Edits to a minibinder against a Mycetocola DUF2017 family protein

Target, a DUF2017 family protein from Mycetocola: MSVSIGAVHLDQNGFTLLLEEHERAILSDLAVQLIEVLEDPTDPVSERLYPDAYPEDAEASAEFRRLTRGDLDDARIHGARLLADTIPADPAPALSRADAETVMRALGDLRQVLAERLSITTQTPEADPEEPLTGLYDWLGYIQESLVLALVRGDEESGRLAKS

Starting binder: MNKKRNEVLLDIFVDELKEHPPIVKKGVKKRSGSKGDSKEDLKEAIEYFLEQFLENEAFLYSDEDFYDLLLEALDKIVDEL

Backbone model:
């Protein structure tokens, strides 16, 4: 089985991102910046990534965050490291299903950082089209959707999903 | 196609929780002081992670099936943890 779905090629070796060299470099640079953001507890993106678990109980929410944030940061950094170190490789590596899942989540983390920088909120849900970062935000979403659709196809072919 | 996408995305979410079950339980145990509330407290913590996962994928979710998907997933996930 061999198929391309948007920005992703799926075959017997796994999932391969179909990115040009400069696009892979951009993605790697964004991943490095995500790691730096995660290591800075004062970055305003922290409230997006770690909102209150108990919105009406600030003390309980702070305790939940204190107990869980270190481990959650480690998981996010793992995904960002995968992007930074393996996606720019030439030739591009075929990702396992597990690594494709990790990449999809890391792209989501990157989009949350961009959403914070672009001031995307429920009151202003669309990014300003003249902001330079809007193209990156939309591009990452395109890659995420491509990965999700490729994961669906892969699961259908492997029998993890019923074909219909 | 949305149903298949939601199933795959939930499968990915469940894989993440299974990789890190001590994270979820650690947060819940310290908040709860009552033995009788631990299952419901665990469901609340899982809902928090599900909401975070779906917000990261807001581009991918726009329909009204989220609540039904959450309800189907939560009881099964809690029983497995």
């Amino acid at each position: 089985m061999s198929v391309s779905i948007g920005a992703v090629h799926l075959d017997q070796n796994g999932f391969t991102l179909l990115l040009e060299e400069h696009e892979r470099a951009i993605l790697s640079d964004l991943a490095v910046q995500l790691i730096e953001v995660l290591e800075d507890p004062t970055d305003p993106v922290s409230e997006r990534l770690y909102p209150d678990a108990y919105p009406e109980d600030a003390e309980a929410s702070a305790e939940f965050r204190r107990l869980t944030r270190g481990d959650l940061d480690d998981a996010r950094i793992h995904g960002a490291r995968l992007l930074a170190d393996t996606i720019p490789a030439d030739p591009a590596p075929a990702l396992s299903r597990a690594d494709a899942e990790t990449v999809m989540r890391a792209l989501g983390d990157l989009r949350q950082v961009l959403a914070e920088r672009l001031s995307i909120t429920t009151q202003t849900p669309e990014a300003d089209p003249e902001e330079p970062l809007t193209g990156l935000y939309d591009w990452l979403g395109y890659i995420q959707e491509s990965l999700v659709l490729a994961l669906v196809r892969g699961d259908e072919e492997s029998g993890r999903l019923a074909k219909s | 196609m949305n149903k298949k996408r939601n199933e795959v995305l939930l499968d990915i979410f469940v894989d993440e929780l299974k990789e890190h079950p001590p994270i979820v339980k650690k947060g819940v145990k310290k908040r709860s002081g009552s033995k009788g509330d631990s299952k419901e407290d665990l469901k609340e913590a899982i809902e928090y992670f599900l909401e975070q996962f779906l917000e990261n994928e807001a581009f991918l979710y726009s329909d009204e099936d989220f609540y039904d998907l959450l309800l189907e997933a939560l009881d099964k996930i809690v029983d497995e943890l």

All structures and binding effects here come from computation rather than experiment.

1. The starting binder, our initial parent sequence, takes Arg5 to His and Arg31 to Asp. Arg5, in the first helix, pairs with target Glu145 and rests on Val148; loop residue Arg31 grazes target Tyr54 and Asp57. Predicted binding is weaker, so the parent sequence stands. The mutant cannot be placed reliably, but a shorter, mostly neutral histidine would probably forfeit the salt bridge.

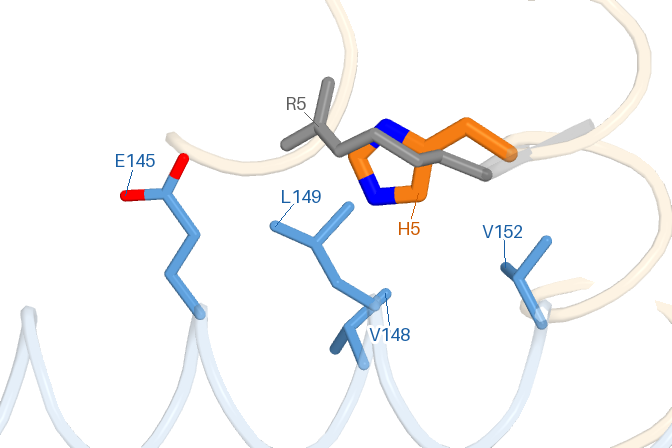
Arg5 to His near target Glu145 and Val148, with the old side chain gray, the new orange and target residues blue. In every panel, a dashed line is a polar contact in that particular model; the text follows the consensus of the predictions, so the two can differ.

2. Val24 to Leu changes a first-helix residue with no lasting target contact, while Arg31 to His revisits the loop's light touch. This mutant is superior by the score and becomes the parent sequence. Leu24 stays unengaged, but His31 lies against target Tyr54 and Ala60, and binder Phe59 meets target Gln144. That packing may outweigh binder Glu16's lost salt bridge to target Arg105.

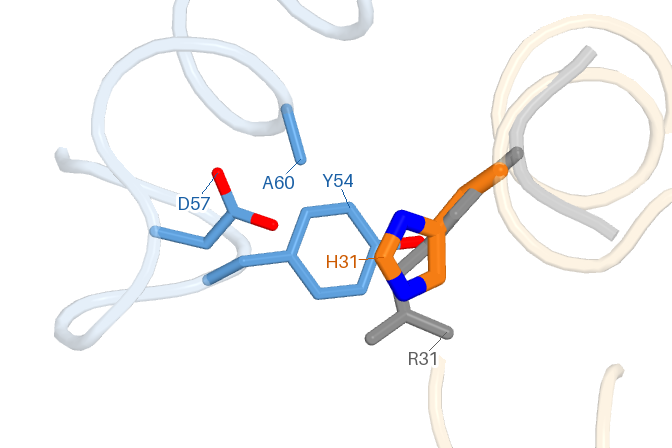
Arg31 to His beside target Tyr54, Asp57 and Ala60.

3. Ile12 to Val comes with Asn56 to Ile. Ile12 contacts target Glu101 and Met104; Asn56, in the second helix, hydrogen-bonds to target Asp109 and Gln112. The pair is predicted to be deleterious. The binder shifts, Val12 keeps its partners and adds target Arg105, and Ile56 only brushes the target. Losing the amide's hydrogen bonds is a plausible cost.

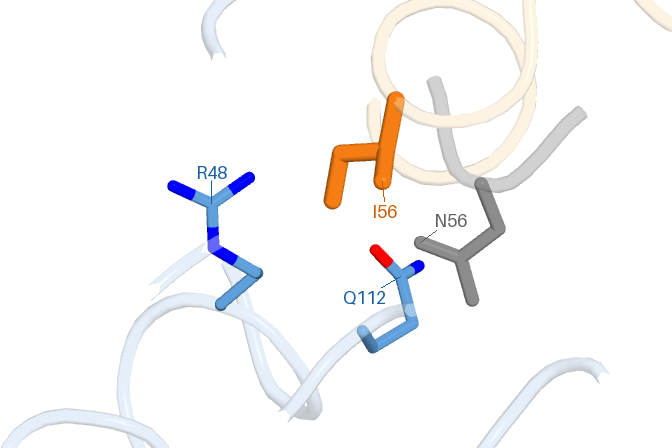
Asn56 to Ile near target Arg48 and Gln112, with the old binder overlaid on the new pose.

4. This mutant combines Val8 to Ala, Gln52 to Glu and Phe59 to Tyr. Val8 covers target Leu151 and Val152, Gln52 hydrogen-bonds to target Arg76 and the Leu49 backbone, and Phe59 lies on target Gln144 and Glu145. Predicted binding is much weaker. No dependable complex emerges; reduced hydrophobic cover and a lost hydrogen-bond donor could both contribute.

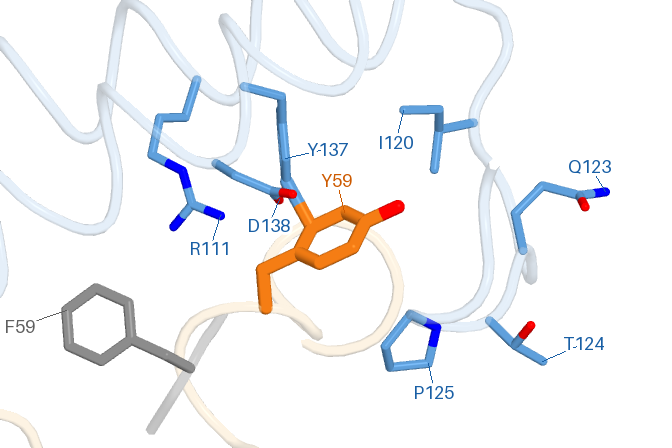
Phe59 to Tyr with target Arg111, Ile120, Pro125 and Tyr137.

5. Lys4 to Pro accompanies Ile12 to Tyr. Lys4 pairs with target Glu156 and hydrogen-bonds to Ser164; Ile12 sits against target Glu101 and Met104. The mutant is far inferior by the score, and its placement is uncertain. Proline removes the charge and may disturb the helix, while tyrosine may be too bulky.

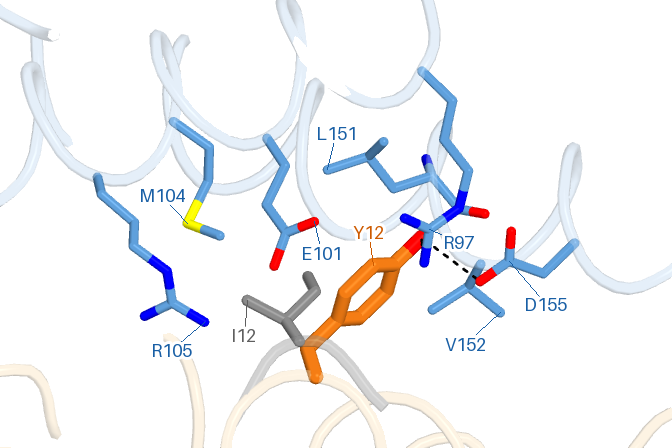
Ile12 to Tyr near target Glu101, Met104 and Arg105.

6. Gln52 to Lys replaces the amide bonded to target Leu49 and Arg76, and Tyr61 to Phe alters a second-helix residue without a regular partner. Predicted binding weakens. There is no trustworthy pose, though lysine beside target Arg76 could be repelled.

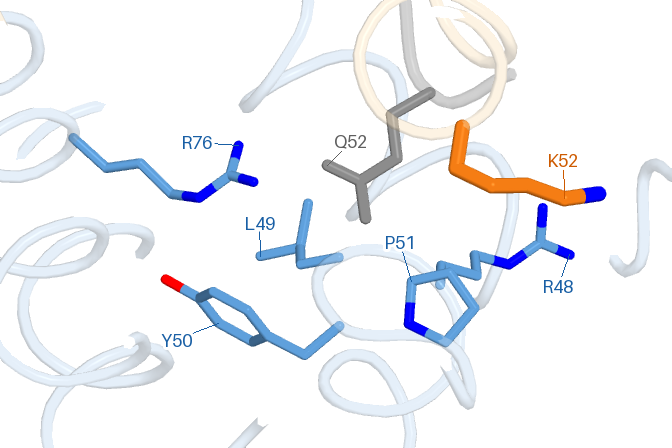
Gln52 to Lys, overlaid on the earlier pose, near target Leu49, Pro51 and Arg76.

7. The first helix takes Asp15 to Gln, Glu19 to Asp and Lys26 to Ile. Asp15 and Lys26 form salt bridges with target Arg97 and Asp71 respectively; Glu19 has no persistent contact. The combination is predicted to be deleterious. In a shifted pose, Gln15 and Asp19 are unengaged and Ile26 meets target Phe64 and Leu67, apparently too little compensation for the lost charge pairs.

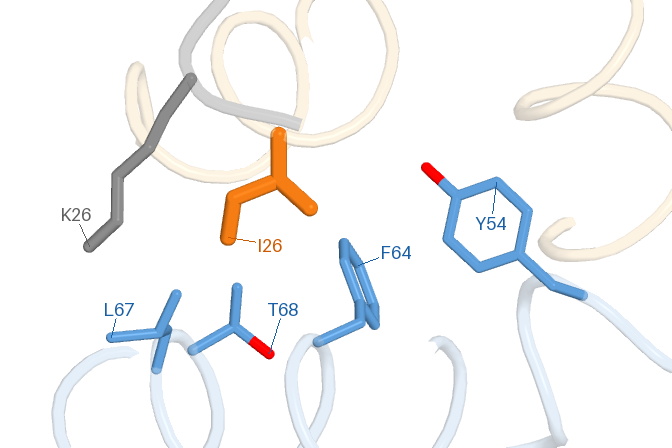
Lys26 to Ile near target Phe64 and Leu67, with the old binder overlaid on the new pose.

8. Glu16 to Leu, Lys30 to Ile and Glu57 to Leu replace charged residues resting on target Arg105, Leu67 and Met104 respectively. Predicted binding is far weaker. With no credible arrangement to inspect, the cause is unclear, although the mutant now lacks acidic groups that could complement target Arg105.

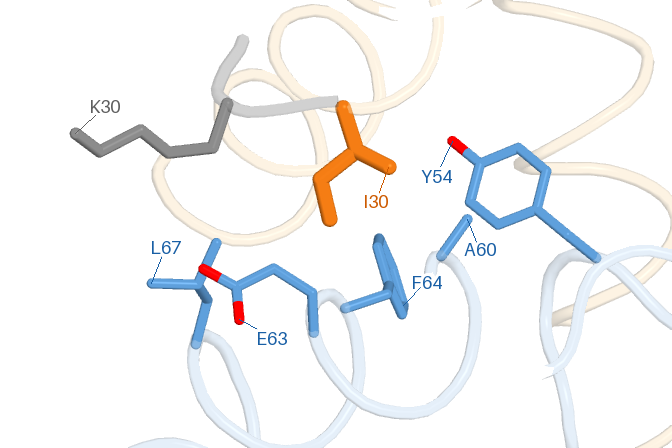
Lys30 to Ile with target Glu63, Phe64 and Leu67.

9. Here the edits are Arg5 to Lys, Ile23 to Leu and Glu55 to Phe. Arg5 pairs with target Glu145, Ile23 nestles against target Thr68, Asp71 and Leu72, and Glu55 skims the surface. The result is inferior by the score. Leu23 keeps those neighbours and Phe55 reaches target Gln112, but Lys5 lies along target Val148 and Leu149 without the salt bridge. Arginine's reach may matter as well as its charge.

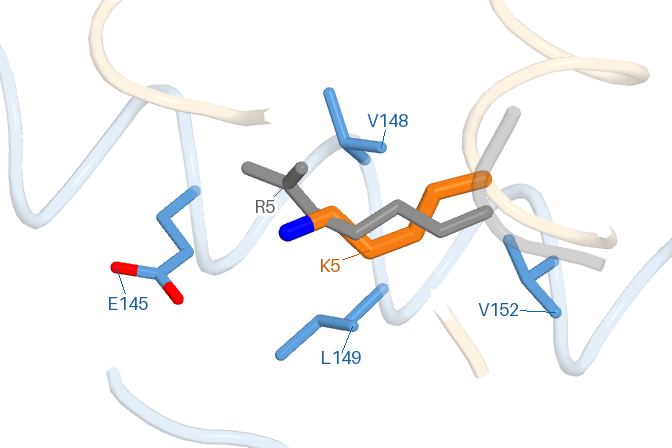
Arg5 to Lys beside target Glu145, Val148 and Leu149.

10. Lys4 to Phe, Tyr48 to Glu and Asn56 to Tyr arrive together. Lys4 pairs with target Glu156, Tyr48 contacts target Pro51, Ala53 and Phe64, and Asn56 bonds to target Asp109 and Gln112. The set is predicted to be strongly deleterious. The pose is unresolved; lost polar bonds, lost ring packing and crowding at position 56 are all candidates.

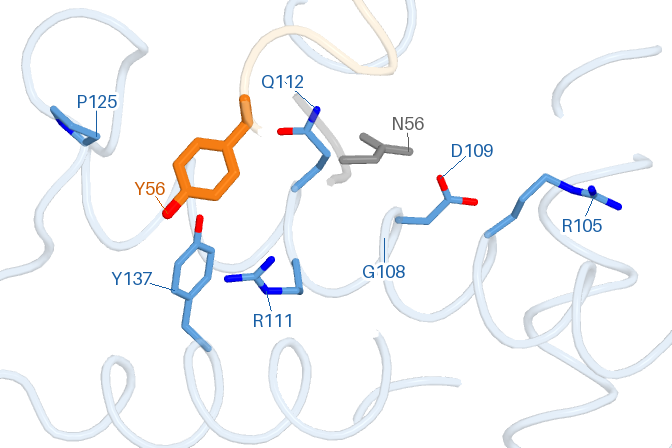
Asn56 to Tyr, overlaid on the earlier pose, near target Gly108, Asp109 and Gln112.

11. Glu16 to Arg and Phe49 to Tyr change residues lying against target Arg105 and Leu72 respectively. Binding is predicted to be weaker. Both new side chains merely graze target Leu72. Repulsion between binder Arg16 and target Arg105 is a reasonable suspect, but the edits are not separated.

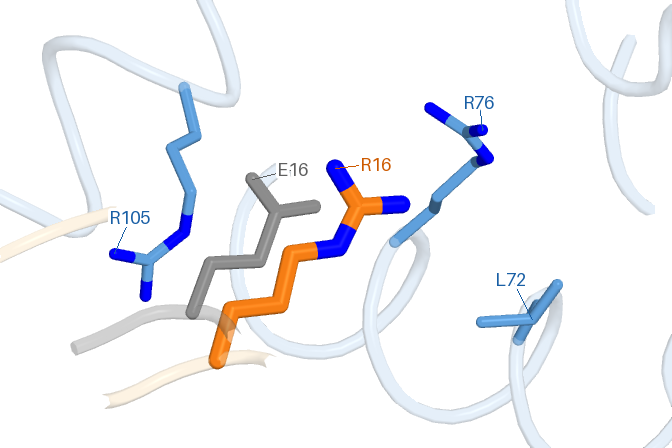
Glu16 to Arg with target Leu72, Arg76 and Arg105.

12. Val8 to Asp alters the contact with target Leu151 and Val152, and Asn56 to Ser the bonds to target Asp109 and Gln112. By the score, this mutant is greatly inferior. It finds no convincing position. Aspartate probably suits that hydrophobic patch poorly, and serine may fall short of asparagine's partners.

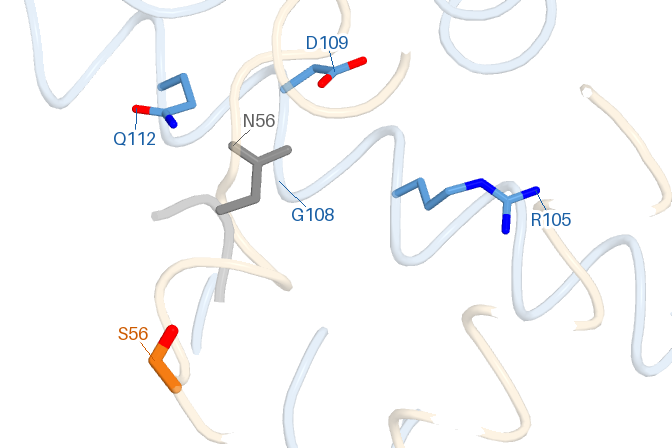
Asn56 to Ser, overlaid on the earlier pose, near target Asp109 and Gln112.

13. Phe49 to Leu joins Gln52 to Gly. Phe49 touches target Leu72, while Gln52 engages target Leu49, Pro51 and Arg76. Predicted binding is weaker. The binder moves: its Leu49 meets target Tyr50 and Leu72, and its Gly52 backbone bonds to target Gln112. These contacts may not repay the lost amide, and glycine may loosen the helix.

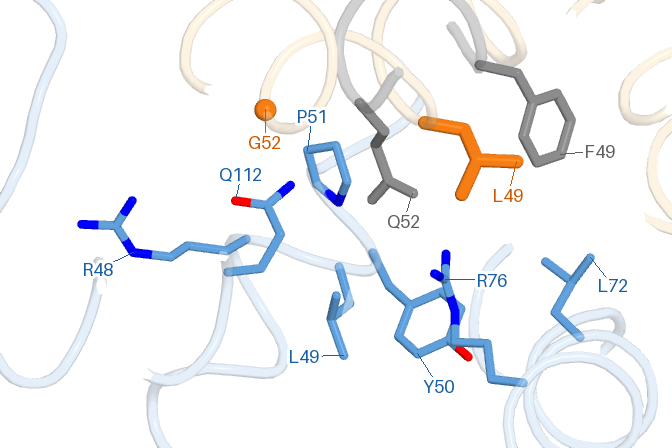
Gln52 to Gly and Phe49 to Leu among target Tyr50, Pro51, Leu72 and Gln112.

14. The second helix takes Tyr48 to Asn and Phe59 to Leu. Tyr48 bonds to the target's Pro51 backbone and contacts Ala53 and Phe64; Phe59 rests on target Gln144 and Glu145. Predicted binding is much stronger, and both edits enter the parent sequence. In a new pose, Asn48 bonds to the target's Ala53 backbone and touches Pro55, while Leu59 settles among target Ile120, Thr121 and Pro125, plausibly a better home for a hydrophobic side chain. Binder Glu16 regains its salt bridge to target Arg105, although binder Asp15 loses its own. Neither edit can be credited alone.

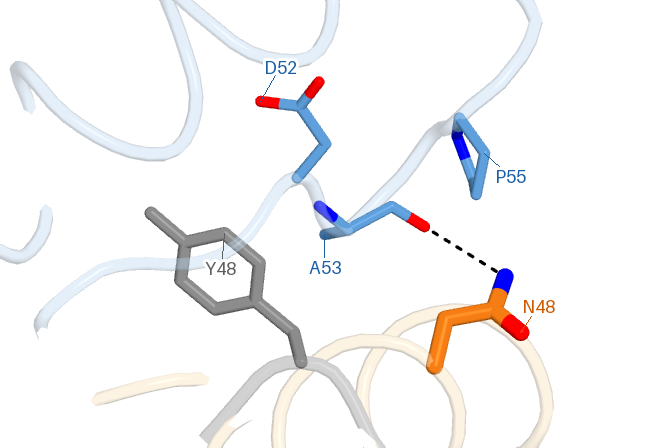
Tyr48 to Asn near target Asp52, Ala53 and Pro55, with the old binder overlaid on the new pose.

15. Met1 to Ser and Ile46 to Val, at positions with little or no target contact, accompany Phe49 to Tyr. Phe49 now lies among target Tyr50, Pro51, Ala53, Phe64 and Leu72. The edits are predicted to be beneficial and are kept. Ser1 and Val46 are unengaged, whereas Tyr49 retains most of the packing and bonds to the target's Leu49 backbone. The changed pose may explain why tyrosine finds a bond it lacks in mutant 11.

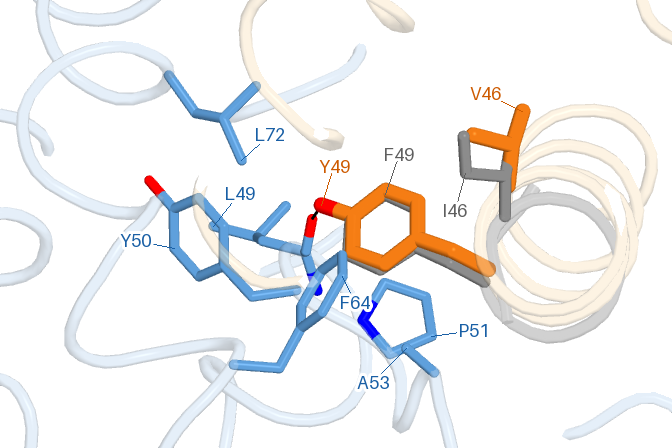
Phe49 to Tyr and Ile46 to Val with target Leu49, Tyr50, Pro51 and Phe64.

Mutant 15 is the best design overall, with far stronger predicted binding than the start. It carries Met1 to Ser, Val24 to Leu, Arg31 to His, Ile46 to Val, Tyr48 to Asn, Phe49 to Tyr and Phe59 to Leu.

Final binder: SNKKRNEVLLDIFVDELKEHPPILKKGVKKHSGSKGDSKEDLKEAVENYLEQFLENEALLYSDEDFYDLLLEALDKIVDEL

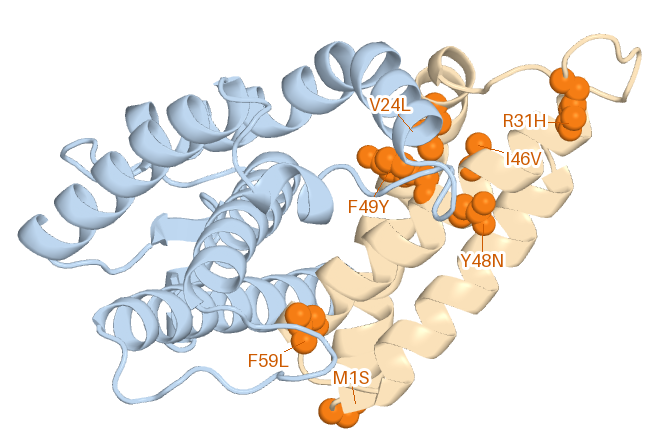
The final complex, with the target pale blue, the binder pale orange and the changed side chains as orange spheres.

Along the binder's first helix, the predictions favor complementary charges: Lys4, Arg5, Glu16 and Lys26 opposite target Glu156, Glu145, Arg105 and Asp71. Between them, aliphatic side chains at 8, 9, 12 and 23 cover target Val152, Val148, Met104 and Leu72. On the second helix, they favor amides at 48, 52 and 56 and tyrosine at 49, all bonding to the target's backbone between Arg48 and Ala53, plus leucine at 59 against target Ile120 and Pro125. Binder Glu57, Leu60 and Tyr61 extend the modelled interface to target Arg105, Arg111 and Gln144. Because the edits come in groups, the cautions are inferences: avoid losing the charge pairs, shrinking or charging position 8, putting positive charge near the target's arginines, replacing the amides at 52 and 56, or placing proline or glycine in the contacting helices.